User: How can a small helical binder grip a surface where leucines, isoleucines and valines lie among charged side chains? My target is a plasmid mobilization protein from Aliarcobacter cryaerophilus.

Target sequence: MIERTITKSLRFSLAEYESINLELEKTNLSFSSFTRNLLLKKKINSKTDDKLILEINRIGNNLNQIARAVNKQERINVLSELVKIEQSIKELVNGS

Starting 80-residue minibinder: MSRKEKYEKALEKIEKHIEAIDEFLVELENELIEKLEELDDDDDDEIEEQIEEIEAAIIELEKLMKLMFKLKKFVEKKLQ

A model of the two together, with the target as the first chain:
Amino acid sequence: MIERTITKSLRFSLAEYESINLELEKTNLSFSSFTRNLLLKKKINSKTDDKLILEINRIGNNLNQIARAVNKQERINVLSELVKIEQSIKELVNGS
Amino acid sequence: MSRKEKYEKALEKIEKHIEAIDEFLVELENELIEKLEELDDDDDDEIEEQIEEIEAAIIELEKLMKLMFKLKKFVEKKLQ
């Protein structure tokens, strides 16, 4: 959907707005997208979830590159790619 | 798809990666054995270099395997 033509206004208490912003800050979404997703009962991914899923997919791609290097007996590339994967996993596990 | 289902799929991918790393280890270990059988002190400078490269790759794959199990535990915590 690329056209959003209907506007509805909402008022919040300070406490309500602060609570909403705490949850919003855990995501990469705008306030509008966050609110729309909640109202439509759509899934909301945290920033940590998005990064985790992305890096798991990148590990898979790097393993394919390693497999090709091993099959061609090009050992120099294997070590370089293994170090990159190790760094990616350390960043995921150590929380940033 | 629910948050739980996304993490369950992530675990499946992690487990597939662990299997691929294990397969790489088996392949390299078999190649190492073959190169050690070919090794001769008199004329094998290239083979010795290949052995060192294979041994270094095995060491790094073993480190990667440990990190993959840490990643598995991290994702399991997301599922509780």

Advisor: It needs to cover the greasy side chains while leaving the charges with water or a partner. This binder lays two helices along the target's helices, with salt bridges from its R3 to target D49 and its E31 to target R75. All structures and outcomes here are computed predictions, so real binding may differ.

User: With the start as the working design, what does Y7K/L71M do?

Advisor: Binder Y7 hydrogen-bonds to target D49 and rests against L52, while binder L71 meets target L92 and V93. The pair is strongly disfavored by the calculation, and no reliable complex emerges. Losing the tyrosine's ring and hydrogen bond may matter, but either mutation could be responsible.

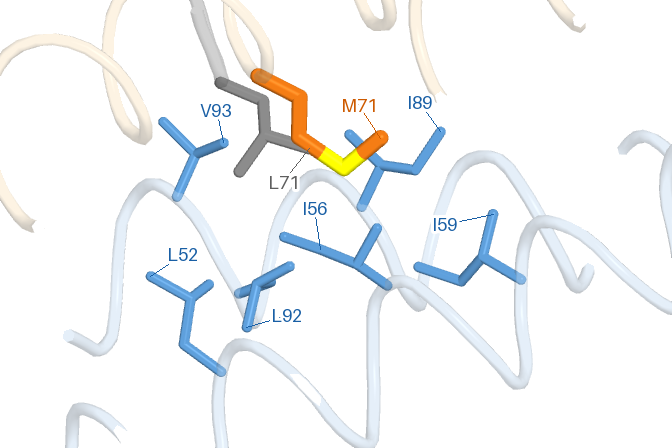
L71M near target I56, I89, L92 and V93, with the old side chain gray, the new one orange and target residues blue. Dashes in these pictures mark polar contacts in a single prediction; some don't hold up in repeat predictions, and the text doesn't count them.

User: What about E27F/L67Y?

Advisor: Binder E27 grazes target V70 and N71, and binder L67 lies against target E86, I89 and K90. This variant scores below the working design. Its placement is uncertain, so crowding by the new rings is only a guess.

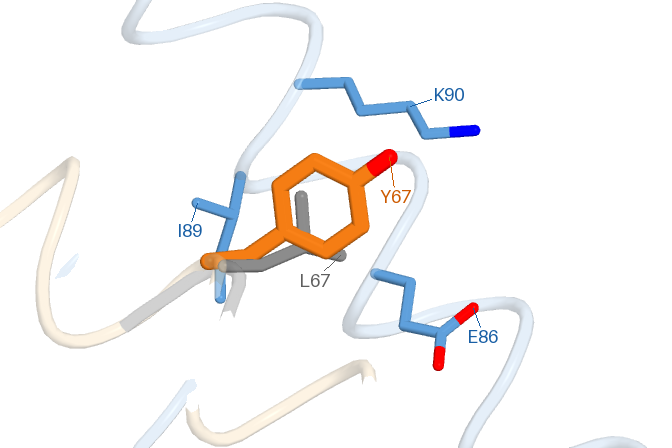
L67Y beside target E86, I89 and K90.

User: And I14F/I54Y?

Advisor: Binder I14 sits on target I56, while binder I54 just reaches target R75. The design is much less likely to bind, by the model, which cannot place it with confidence. One or both rings may be too bulky.

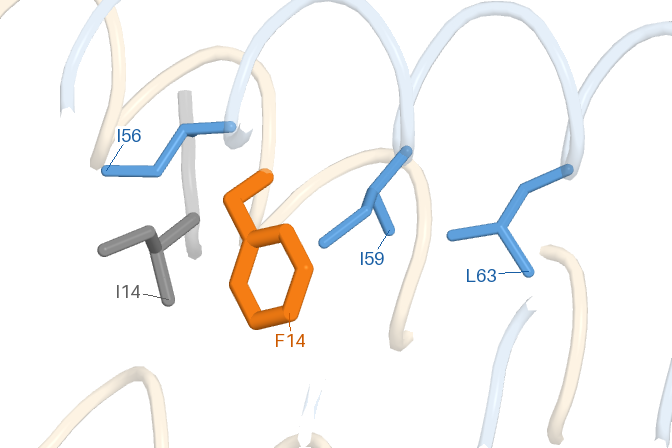
I14F with target I56, I59 and L63.

User: How does E60M/L61M fare?

Advisor: Both binder residues contact target L82, and E60 also lies near the like charge of target E86. The pair underperforms badly in silico, with no dependable binding geometry. Any benefit from removing the repulsion is apparently outweighed.

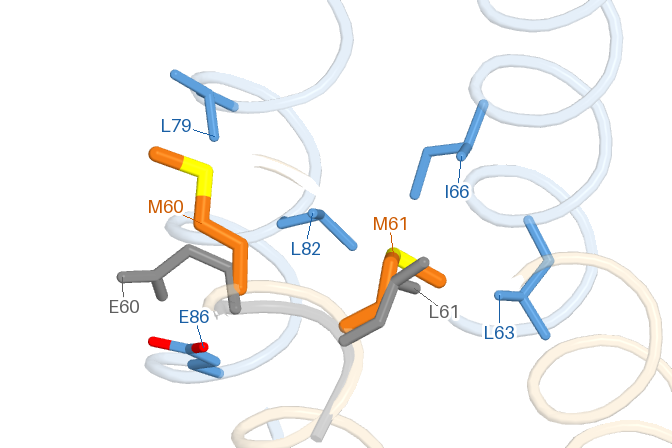
E60M/L61M overlaid on the earlier design's pose, near target L79, L82 and E86.

User: What does L64F do alone?

Advisor: Binder L64 nestles against target I85 and E86. The mutation is predicted to be damaging. There is no trustworthy complex to inspect, but the space may suit leucine's shape better than a broad ring.

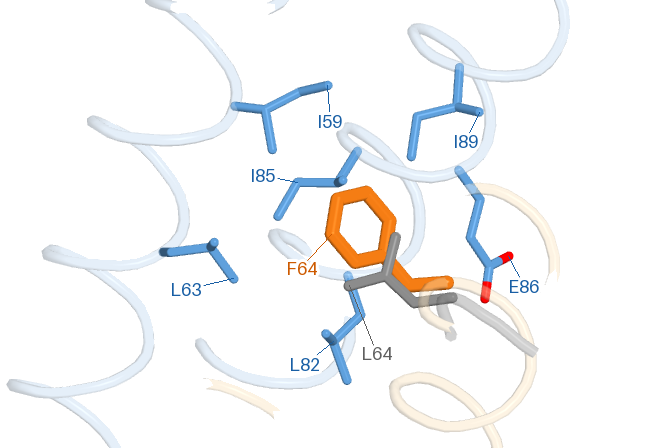
L64F overlaid on the earlier design's pose, among target L82, I85, E86 and I89.

User: And K70V?

Advisor: Binder K70 leans on target V93. Valine is disfavored by the calculation and leaves the docking unresolved. Lysine may suit this spot because its long chain offers a nonpolar contact while its charge stays in water.

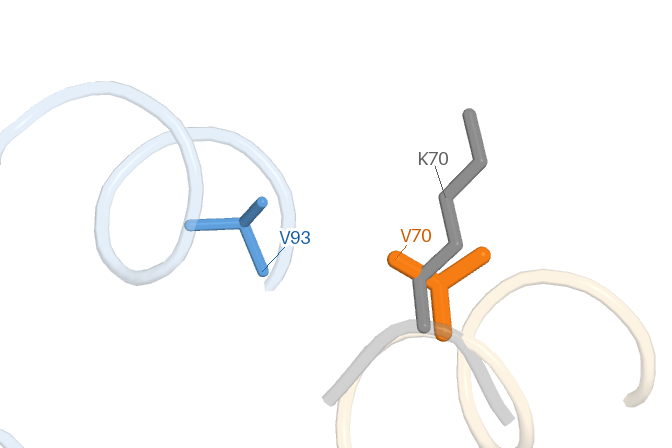
K70V next to target V93.

User: What happens with L64A/F74D?

Advisor: Binder L64 contacts target I85 and E86, and binder F74 covers target L52. The variant scores far below the working design and has no clear placement. Both mutations remove hydrophobic surface, and one may put a charge beside a leucine, so either could hurt.

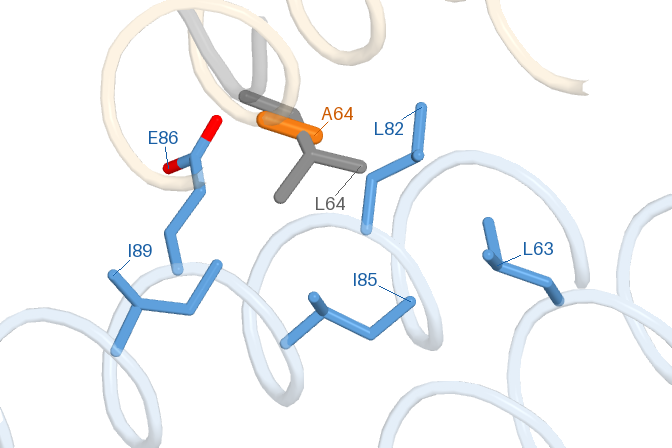
L64A overlaid on the earlier design's pose, near target I85, E86 and I89.

User: How about F24M/F74Y?

Advisor: Binder F24 lies over target I66 and A67, and binder F74 over target L52. This pair outperforms the start in silico and becomes the working design. M24 keeps its partners and adds target V70, while Y74 adds target V93. Elsewhere, binder L28 gains target V70 and binder E31 gains target Q73, though binder L71 loses target L92. Flexible methionine may let the helix settle more closely, but the tyrosine could contribute too.

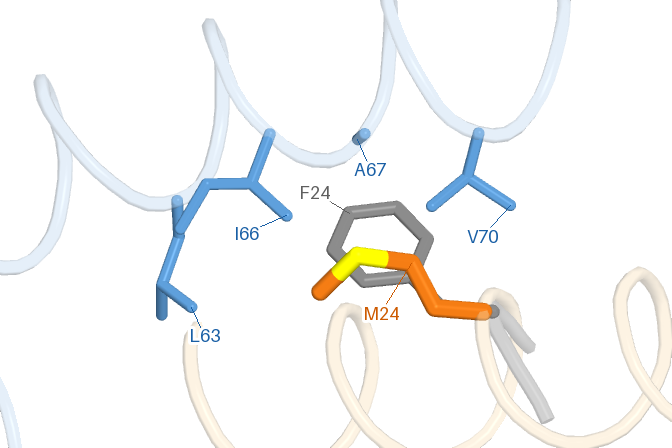
F24M with target L63, I66, A67 and V70.

User: From there, what does M24Y do?

Advisor: Binder M24 now spans target I66, A67 and V70. Tyrosine is predicted to be severely damaging, and the binder's position becomes uncertain. A rigid ring tipped with a hydroxyl probably fits this nonpolar patch poorly.

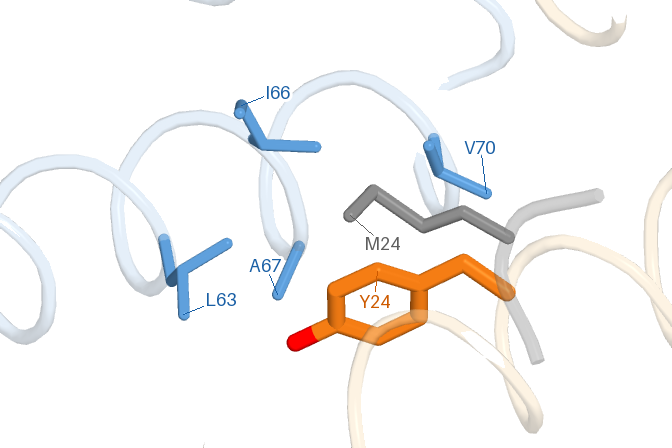
M24Y with target L63, I66, A67 and V70.

User: And a round with K70W?

Advisor: In the working design, binder K70 only brushes target V93. Tryptophan scores far lower, without a credible complex. Such a light contact does not explain the loss, though the valine and tryptophan results together suggest a preference for a flexible, charged side chain.

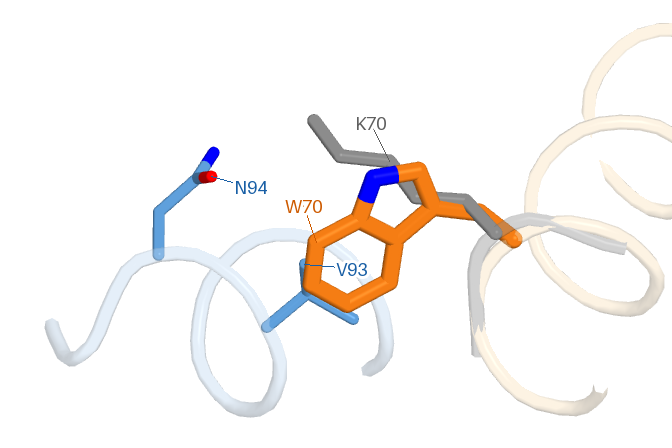
K70W overlaid on the earlier design's pose, beside target V93 and N94.

User: What about K6W/L64A?

Advisor: Binder K6 rests on target I53, and binder L64 still meets target I85 and E86. The calculation strongly disfavors the pair and settles on no reliable arrangement. Added bulk at position 6, a gap at 64, or both could be the cause.

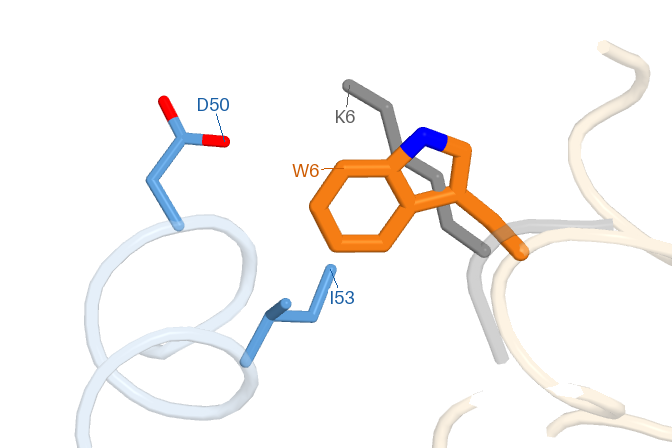
K6W overlaid on the earlier design's pose, near target D50 and I53.

User: What comes of E60Q/L67Q?

Advisor: Binder E60 touches target L79 and L82, close to the negative E86, while binder L67 meets target E86, I89 and K90. The variant underperforms in silico. Yet Q60 adds target V83 and a hydrogen bond to E86, and Q67 keeps the leucine's partners, so the contacts do not account for the drop.

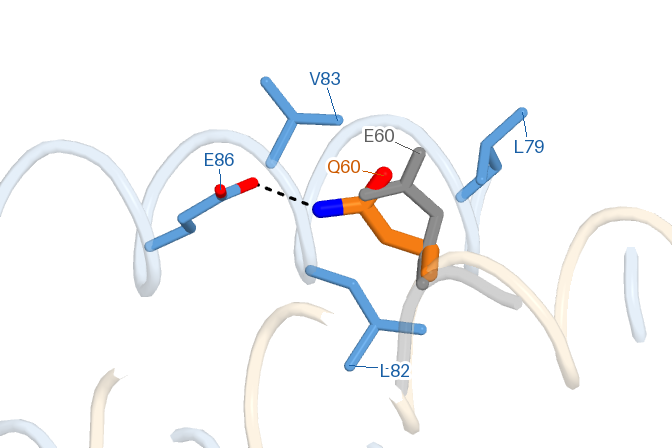
E60Q, from the paired mutations, with target L79, L82, V83 and E86.

User: And E60Q by itself?

Advisor: This replaces the same binder glutamate, beside target L79, L82 and E86, while retaining binder L67. It is far less likely to bind than the working design, by the model, and cannot be placed reliably. Neutralizing an apparent repulsion therefore need not help. Why it does worse alone than with L67Q is unclear.

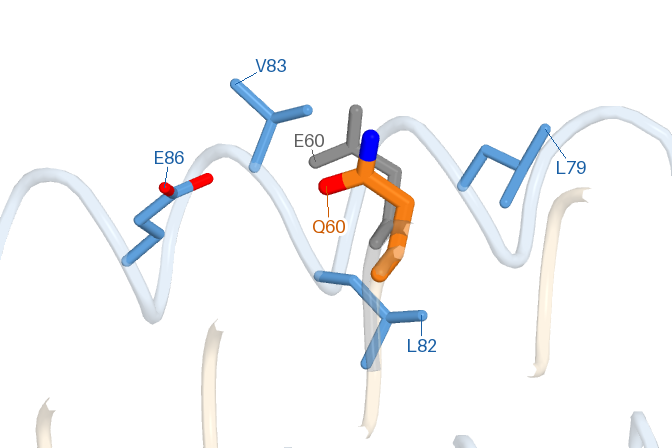
E60Q alone with target L79, L82, V83 and E86.

User: What does I14V/Y74L do?

Advisor: Binder I14 contacts target I56, and binder Y74 contacts target L52 and V93. The pair is favored by the calculation and joins the working design. V14 keeps target I56, while L74 keeps target L52 and exchanges V93 for S96. Binder K78 gains target L52, and binder L71 shifts from target V93 to L92. Smaller hydrophobic side chains may allow a closer fit, though neither mutation is tested alone.

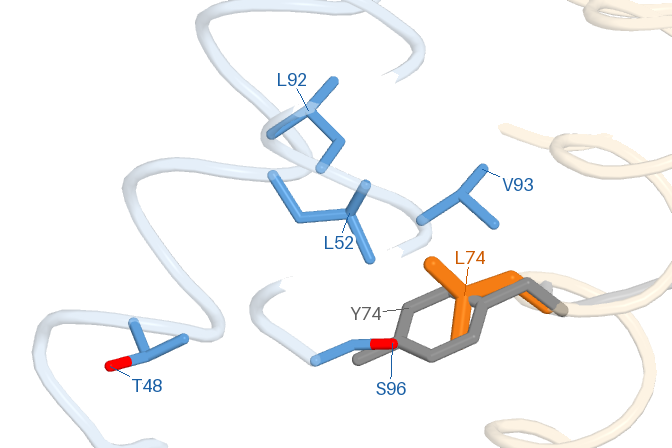
Y74L among target L52, L92, V93 and S96.

User: How does H17Q fare?

Advisor: Binder H17 hydrogen-bonds to the backbone of target I56 and G60 and lies against I59, G60 and L63. Glutamine scores above it and is carried forward. Q17 retains the bond to target I56 and contact with G60 and L63, while binder E60 gains target V83 and E86 and binder L71 loses target L92. A slimmer, flexible amide may sit better over the glycine, despite having fewer partners.

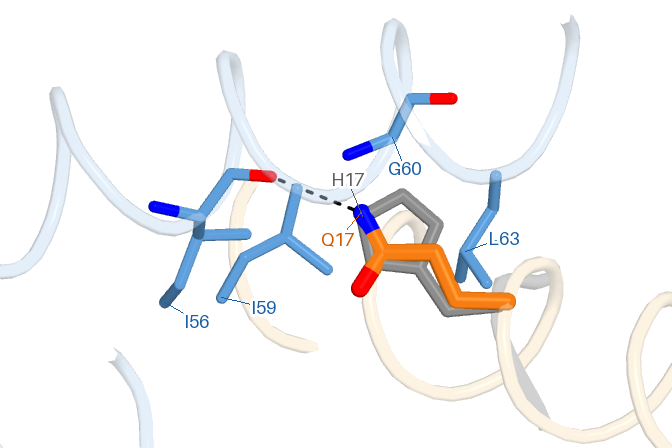
H17Q with target I56, I59, G60 and L63.

User: And A57I?

Advisor: Binder A57 scarcely reaches target L79 and L82. Isoleucine is predicted to be advantageous, so it enters the working design. It presses against target V78 and L79, probably filling hydrophobic space that alanine leaves open.

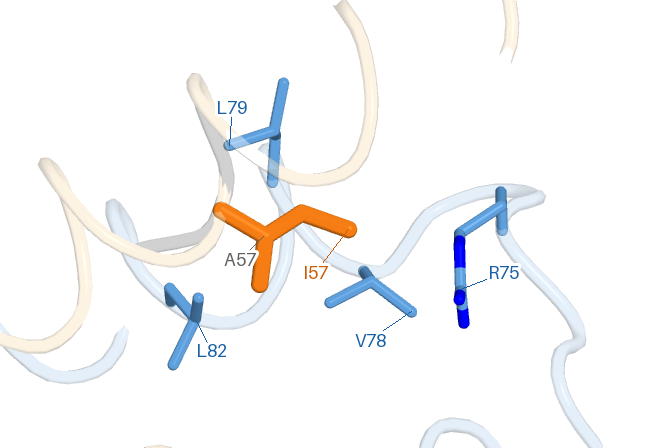
A57I with target R75, V78, L79 and L82.

User: What about I54V/L64A?

Advisor: Binder I54 skims target R75, and binder L64 sits against target I85 and E86. The variant scores below the working design. V54 still only skims target R75, whereas A64 loses target I85 and hardly reaches E86. Binder E31 also loses target Q73, and new contacts from binder K13, I57 and L71 apparently do not compensate. A cavity at position 64 is a plausible cause, though I54V may contribute.

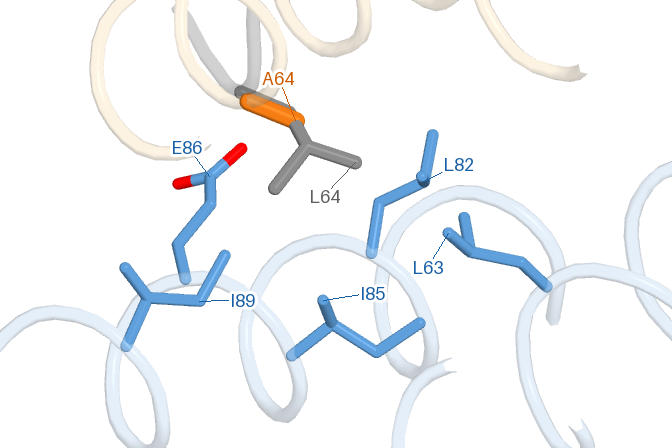
L64A among target L82, I85, E86 and I89.

User: Which design is best overall?

Advisor: The one carrying I14V/H17Q/F24M/A57I/F74L. It scores far above the start, and its interface is predicted with confidence.

Its sequence: MSRKEKYEKALEKVEKQIEAIDEMLVELENELIEKLEELDDDDDDEIEEQIEEIEAIIIELEKLMKLMFKLKKLVEKKLQ

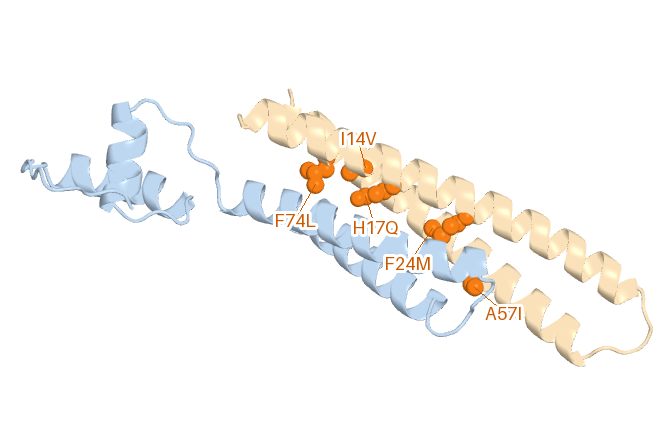
The whole final complex, with the target pale blue, the binder pale orange and side chains that differ from the start as orange spheres.

User: So what does this target want from a binder?

Advisor: The predictions favor a closely fitted, largely aliphatic face. On the binder's first helix, V14 meets target I56, I21 meets target L63, and flexible M24 covers target I66, A67 and V70, with the amide of binder Q17 bonding to the target backbone. On the second, I57 meets target V78 and L79, while binder L61, L64, L67, M68 and L71 follow the target's L82, I85 and I89 stripe and binder L74 covers target L52.

Polar groups border that face in the model. Binder R3 and K78 form salt bridges with target D49, which also hydrogen-bonds to binder Y7. Binder K13 bonds to target N57, and binder E31 pairs with target R75.

The predictions also favor keeping binder E60, despite the nearby like charge, along with lysine at 70 and leucine at 64. They argue against tyrosine at 24, hydrophobic replacements at 70 and phenylalanine at 64. Alanine at 64 and new aromatic rings in place of nonaromatic residues elsewhere also look best avoided, although that evidence comes only from paired mutations.